User: The target is a putative sugar 1,6-diphosphate aldolase from Escherichia coli: MNKYTINDITRASGGFAMLAVDQREAMRMMFAAAGAPAPVADSVLTDFKVNAAKTLSPYASAILVDQQFCYRQVVEQNAIAKSCAMIVAADEFIPGNGIPVDSVVIDRKINPLQIKQDGGKALKLLVLWRSDEDAQQRLDMVKEFNELCHSHGLVSIIEPVVRPPRRGDKFDREQAIIDAAQRAGRQWR

The starting design is a 65-residue minibinder: MTTAELLERLAERVRERLAEADDLTPDRVADVRVSINPLDRITLHYAVRWSSGNQIVILRGEVEV

Predicted starting complex, target first:
Amino acid sequence: MNKYTINDITRASGGFAMLAVDQREAMRMMFAAAGAPAPVADSVLTDFKVNAAKTLSPYASAILVDQQFCYRQVVEQNAIAKSCAMIVAADEFIPGNGIPVDSVVIDRKINPLQIKQDGGKALKLLVLWRSDEDAQQRLDMVKEFNELCHSHGLVSIIEPVVRPPRRGDKFDREQAIIDAAQRAGRQWR
Amino acid sequence: MTTAELLERLAERVRERLAEADDLTPDRVADVRVSINPLDRITLHYAVRWSSGNQIVILRGEVEV
């Protein structure tokens, strides 16, 4: 049986020590903020991510890479330490309203079989949490993602991220984090 | 400073933060994200983790280091 479990991406202690380098356009913005002239080339992002994998993966139980700038190169170059599991981002970020991640969907181009053949053990989905959005839509997306991962023997990793509501309602970030934690505990067990 | 030199300087900070995963209770994990200079920082996510079968949910407060 070729199914991965949580133990395949954690340390012997059970600790999950993930190094995340899966930023897409947010990383391009970080380079620009650091003084790189626009447009920041794709290769700048890729070079940083590949070098981070080479240098830092020995210290992590798992590394999270994106498909757009990083996945192919870390596989081709064997950049990830053998002790470190590969997690591949399975989210598609849709920009809007002046921000690089305004909405998120499951990446429909993802190939879980190929990822597993390349040594991937888990997929990751970022889930935006706005108080004025339909909770059933989030639940349905998480169920679909879990089916995608688990039908291919991959671990599923879900990362909720709170955002202000789209309407002009007041936003208490600390309460939104608490609410998201409580909802995730009830809905996704 | 080159990317490789920056990452060598960050490696000790990253190693220290990732070592915390060995000291955590079963409900805590460390998640480290690497940012480049000029901010020379990482974002550490403390996560309350649970699992159901082969699922991990990462819920976090954030600390910038």

Where does it sit?

Advisor: Its first helix lies against target Phe48, Leu56 and Tyr59. Its first strand pairs with the target backbone at Met18, and its third with target Ser156 and Ile158. All structures and effects here are predictions, with no measurements behind them.

User: Binder Asp31, in the first strand, has no steady contact. How would Asp31→Asn alter engagement with the target?

Advisor: It strengthens predicted engagement, making this mutant the incumbent, the best design so far and the base for further changes. Asn31 rests against target Phe16, and binder Leu39 gains contact with target Met30 and Ala33. A neutral amide may suit an aromatic neighbor better than a carboxylate does.

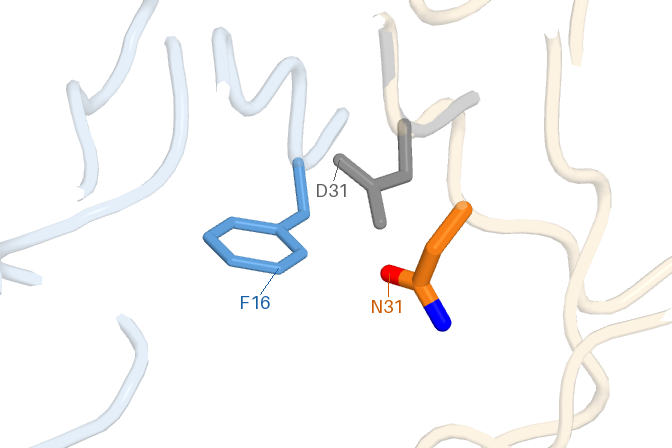
Asp31→Asn beside target Phe16, with the old binder overlaid on the new pose, the old side chain gray, the new orange and the target blue. Each close-up shows one of several predicted models, with close polar atoms joined by dashes; the text goes by what most predictions agree on, which may be fewer bonds.

User: Binder Ile36 touches target Leu19, Val21 and Phe48, while loop residue Ser52 has no steady partner. Is binding lower or higher after Ile36→Val and Ser52→Asp?

Advisor: Higher, as modelled, and both carry forward. Val36 exchanges target Val21 for Leu56 and adds a backbone hydrogen bond with target Ala20; Asp52 stays free. The smaller valine may let the strand settle closer, though neither change is isolated.

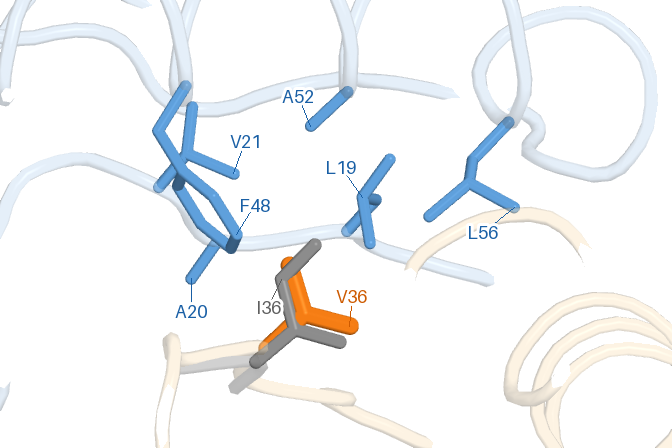
Ile36→Val among target Leu19, Ala20, Val21, Phe48 and Leu56.

User: Binder Arg33 forms salt bridges with target Asp22 and Glu159, Ile42 has no steady contact, and Asn54 meets target His150 and Ser156. What follows from Arg33→Glu, Ile42→Leu and Asn54→Thr?

Advisor: Predicted binding weakens, so the incumbent stays. Glu33 loses the bridges and puts negative charge near target Glu159, a plausible but unisolated cause. Thr54 trades target His150 for Tyr4, and Leu42 remains off the interface.

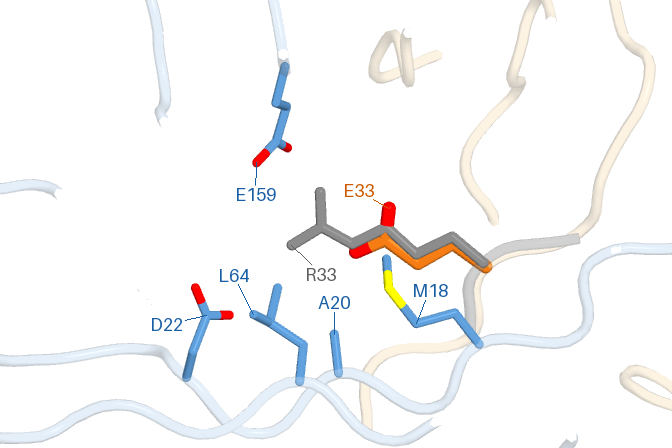
Arg33→Glu near target Met18, Ala20, Asp22 and Glu159.

User: Binder Val34 pairs through its backbone with target Met18 and Ala20, and Leu59 leans on target Ala181. Would Val34→Ser with Leu59→Glu be worth keeping?

Advisor: No, computed binding declines. Ser34 keeps the pairing, but Glu59 leaves target Ala181 and only grazes Ile177. Either polar replacement could be costly against these largely nonpolar surfaces.

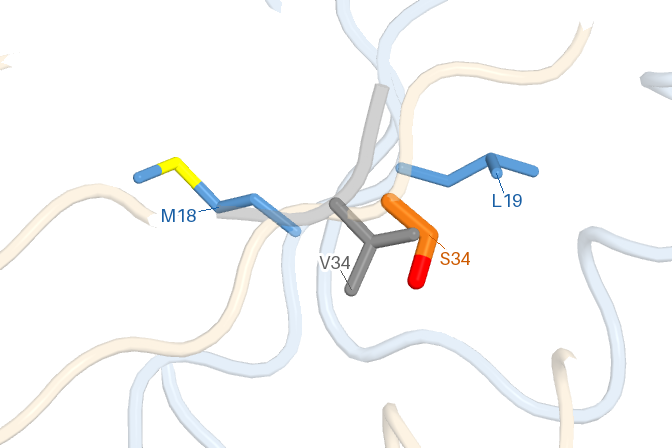
Val34→Ser beside target Met18 and Leu19.

User: Binder Leu24, in a loop, touches target Gly14 and Gly15; Leu44 has no steady contact; Gln55 hydrogen-bonds to target Asn146 and Trp188. Do Leu24→Pro, Leu44→Val and Gln55→Val improve binding?

Advisor: Yes, in the prediction, and all three join the incumbent. Pro24 and Val44 have no steady partners and Val55 makes only light contact, while binder Ala30 gains backbone pairing with target Phe16. The contacts explain little; proline may stiffen the loop, and valines may stabilize the strands.

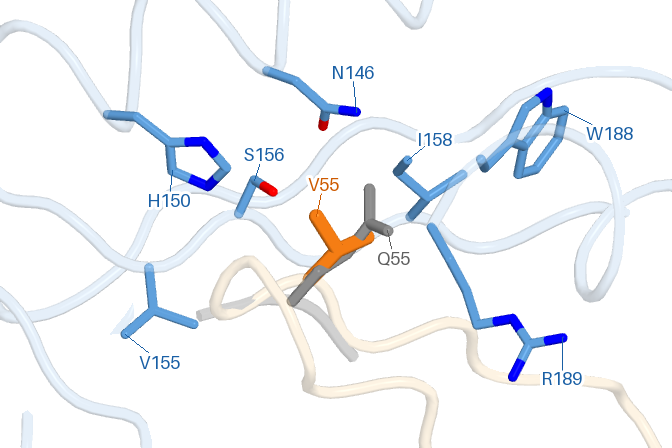
Gln55→Val among target Asn146, His150, Ser156, Ile158 and Trp188.

User: Binder Arg15, on the helix, lies against target Tyr59. How would Arg15→Met affect engagement?

Advisor: It weakens modelled engagement and is dropped. Met15 still touches that tyrosine, so contact alone does not explain the loss. Arginine's positive charge may interact favorably with the aromatic ring.

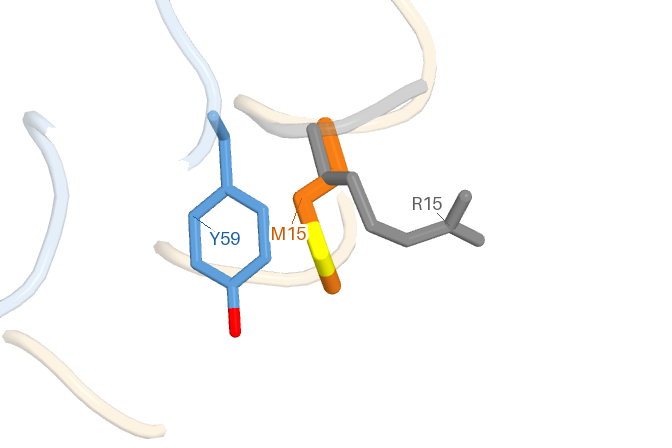
Arg15→Met beside target Tyr59.

User: Binder Ser35, in the first strand, brushes target Ala20 and Gln23. Is binding lower or higher after Ser35→Pro?

Advisor: Lower, by prediction, so serine stays. Pro35 brushes the same residues. Proline lacks a backbone amide hydrogen and restricts backbone angles, which probably suits this strand poorly.

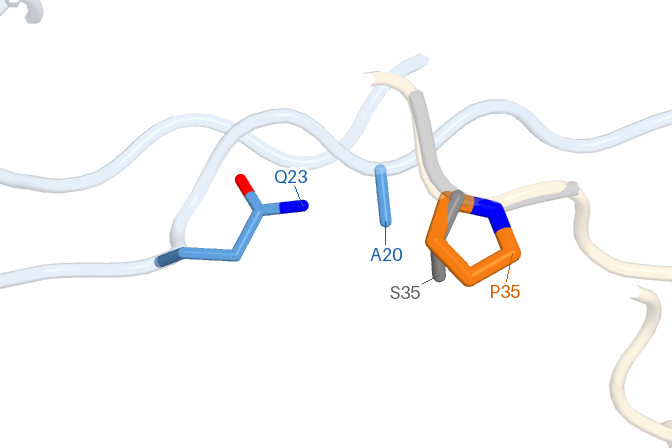
Ser35→Pro near target Ala20 and Gln23.

User: Binder Val34 pairs with target Met18 and Ala20, Leu39 touches target Met30 and Ala34, and Val55 skims the area around target Ile158. What do Val34→Ile, Leu39→Phe and Val55→Met do to binding?

Advisor: It is expected to weaken, and the incumbent stands. Ile34 reaches target Leu19, Phe39 keeps the same partners, and Met55 settles on target Ile158 and Trp188. However, binder Val36 loses its contact with target Leu19 and its hydrogen bond to target Gln23, suggesting that added bulk displaces the first strand.

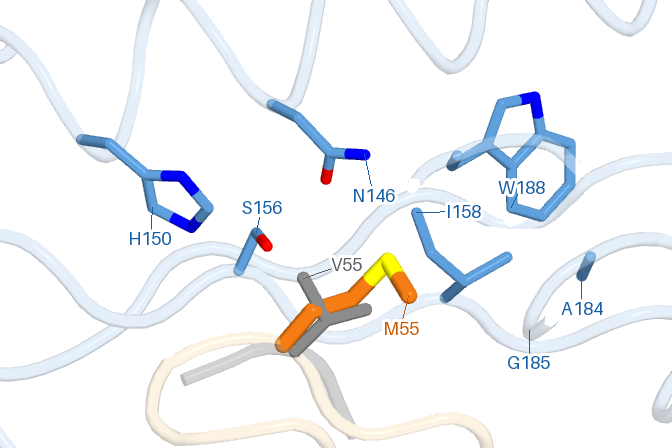
Val55→Met among target Asn146, His150, Ile158 and Trp188.

User: Binder Leu18, on the helix, nestles against target Ala17, Tyr59 and Ala60. Would Leu18→Trp be worth adopting?

Advisor: No, predicted binding falls sharply. Trp18 adds contacts with target Met18 and Leu19, but binder Asp22 loses its hydrogen bond to target Ser13, and binder Arg33 its bridge to target Asp22. The large ring probably overfills the space and disturbs its neighbors.

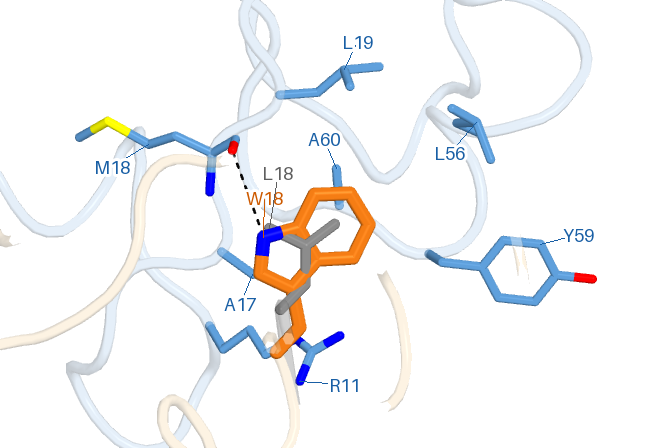
Leu18→Trp among target Ala17, Met18, Leu19, Tyr59 and Ala60.

User: In the binder's loops, Asn37 touches target Met30, Trp50 target Gly185, and Asn54 target Tyr4 and Ser156. Do Asn37→Gly, Trp50→Leu and Asn54→Thr improve binding?

Advisor: No, the mutant is computed to be roughly neutral and is not kept. Gly37 lightly meets the area around target Met30, Leu50 retains its partner, and Thr54 loses the hydrogen bonds to target Tyr4 and Ser156. Opposing effects could be cancelling.

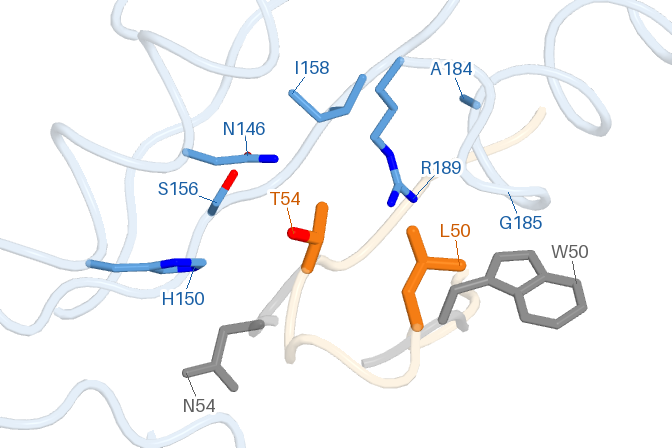
Asn54→Thr and Trp50→Leu near target His150, Ser156 and Gly185, with the old binder overlaid on the new pose.

User: Binder Asn37 therefore still rests on target Met30. How would Asn37→Leu alter engagement?

Advisor: It weakens predicted engagement and is set aside. Leu37 keeps that contact, but neighboring Val36 loses its hold on target Leu19 and Gln23. Leucine may favor a loop shape that pulls on the strand's end.

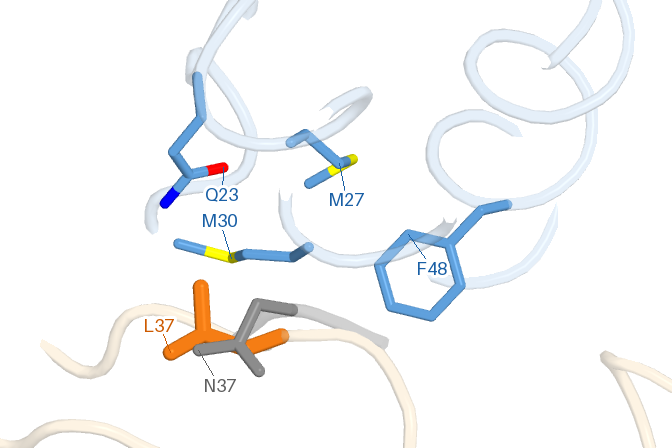
Asn37→Leu near target Gln23, Met27, Met30 and Phe48.

User: From the same contact with target Met30, is binding lower or higher after binder Asn37→Gly alone?

Advisor: Higher, as modelled, and this becomes the incumbent. Gly37 only grazes target Gln23, Met27, Met30 and Phe48, while binder Asn54 gains a hydrogen bond to target Ser156. Glycine, and to a lesser degree asparagine, tolerates backbone angles that leucine disfavors, which could explain their order. The earlier changes at binder positions 50 and 54 apparently offset this benefit.

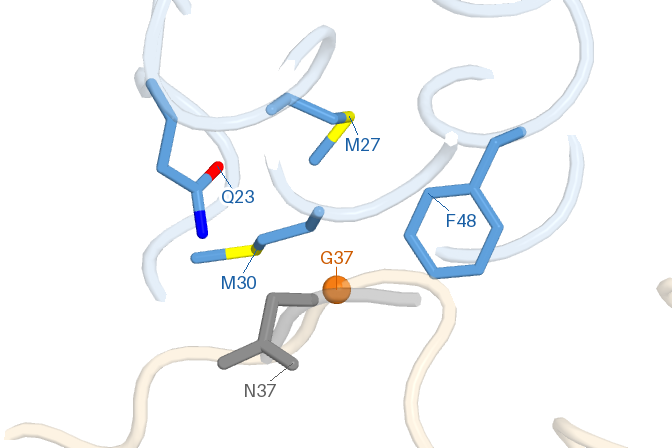
Asn37→Gly near target Gln23, Met27, Met30 and Phe48.

User: Binder Ala11 skims target Leu56 and Tyr59, Arg15 lies on that tyrosine, and Gly53 brushes target Ile6. What consequence do Ala11→Phe, Arg15→Val and Gly53→Ile have?

Advisor: Predicted binding becomes far weaker, and the incumbent stays. The mutant cannot be placed reliably on the target, so its contacts are unknown. Crowding under the helix, loss of arginine or a strained loop could each contribute.

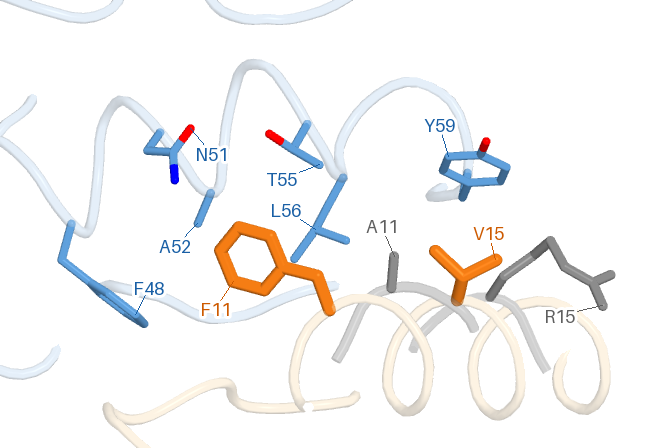
Ala11→Phe and Arg15→Val with target Ala52, Thr55, Leu56 and Tyr59.

User: Binder Asp23, in a loop, has no steady contact. Would Asp23→Glu be worth keeping?

Advisor: Not especially; computed binding barely changes, so aspartate remains. Glu23 also finds no partner, consistent with a conservative swap off the interface.

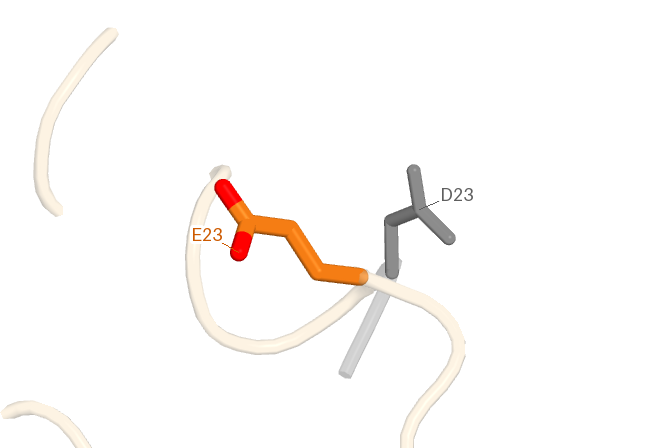
Asp23→Glu, with no target residue close enough to draw.

User: Binder Val55 lightly meets the target, while Ile56 touches target Ile6, Ile9 and Ile157 and pairs with target Ser156 and Ile158. Do Val55→Lys and Ile56→Pro improve binding?

Advisor: No, the prediction is roughly neutral, and neither is kept. Both new residues lack steady contacts, and binder Val57 loses target Pro160 and Ala184. The contacts do not explain why this costs so little; the third strand may matter less than it appears to.

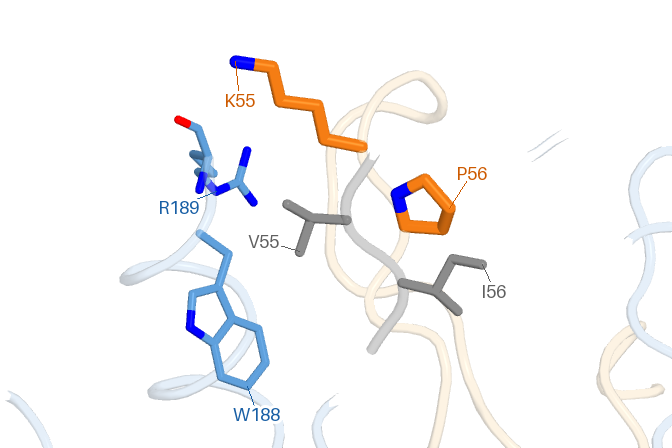
Ile56→Pro and Val55→Lys with target Trp188 and Arg189, the old binder overlaid on the new pose.

User: Which design is best overall?

Advisor: The incumbent carrying Leu24→Pro, Asp31→Asn, Ile36→Val, Asn37→Gly, Leu44→Val, Ser52→Asp and Gln55→Val. Its interface is confidently modelled, and its predicted binding is far better than the starting design's. Its sequence is: MTTAELLERLAERVRERLAEADDPTPDRVANVRVSVGPLDRITVHYAVRWSDGNVIVILRGEVEV

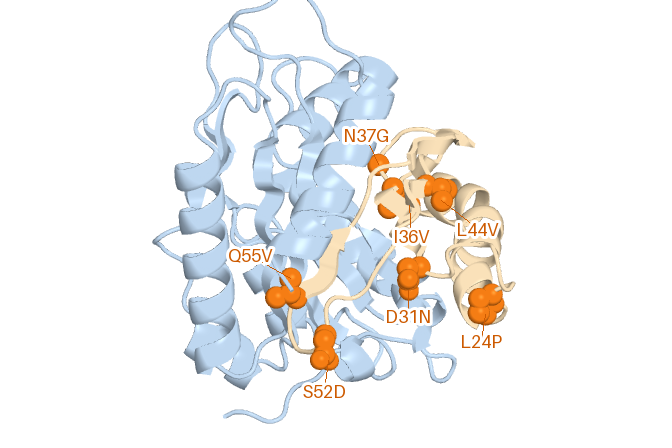
The final complex, with the target pale blue, the binder pale orange and side chains that differ from the start as orange spheres.

User: What does this target want from a binder?

Advisor: The predictions favor a strand, binder Val32 to Val36, paired with target Phe16, Met18 and Ala20. They favor neutral Asn31 at its start and flexible Gly37 beyond its end, each supported by a single change. Combined changes suggest compact valines at binder positions 34 and 36, positive Arg33 facing target Glu159, and nonpolar Leu59 against target Ala181.

On the binder's helix, Leu7 and Val14 cover target Phe48 and Leu56, and the predictions prefer Arg15 and moderately sized Leu18 beside target Tyr59. The third strand adds pairing with target Ile158, though its importance is uncertain.

The predictions disfavor tryptophan at binder position 18, proline at 35, leucine at 37 and probably an acid at 33. Extra contacts from larger side chains seem a poor trade when they disrupt existing hydrogen bonds and salt bridges.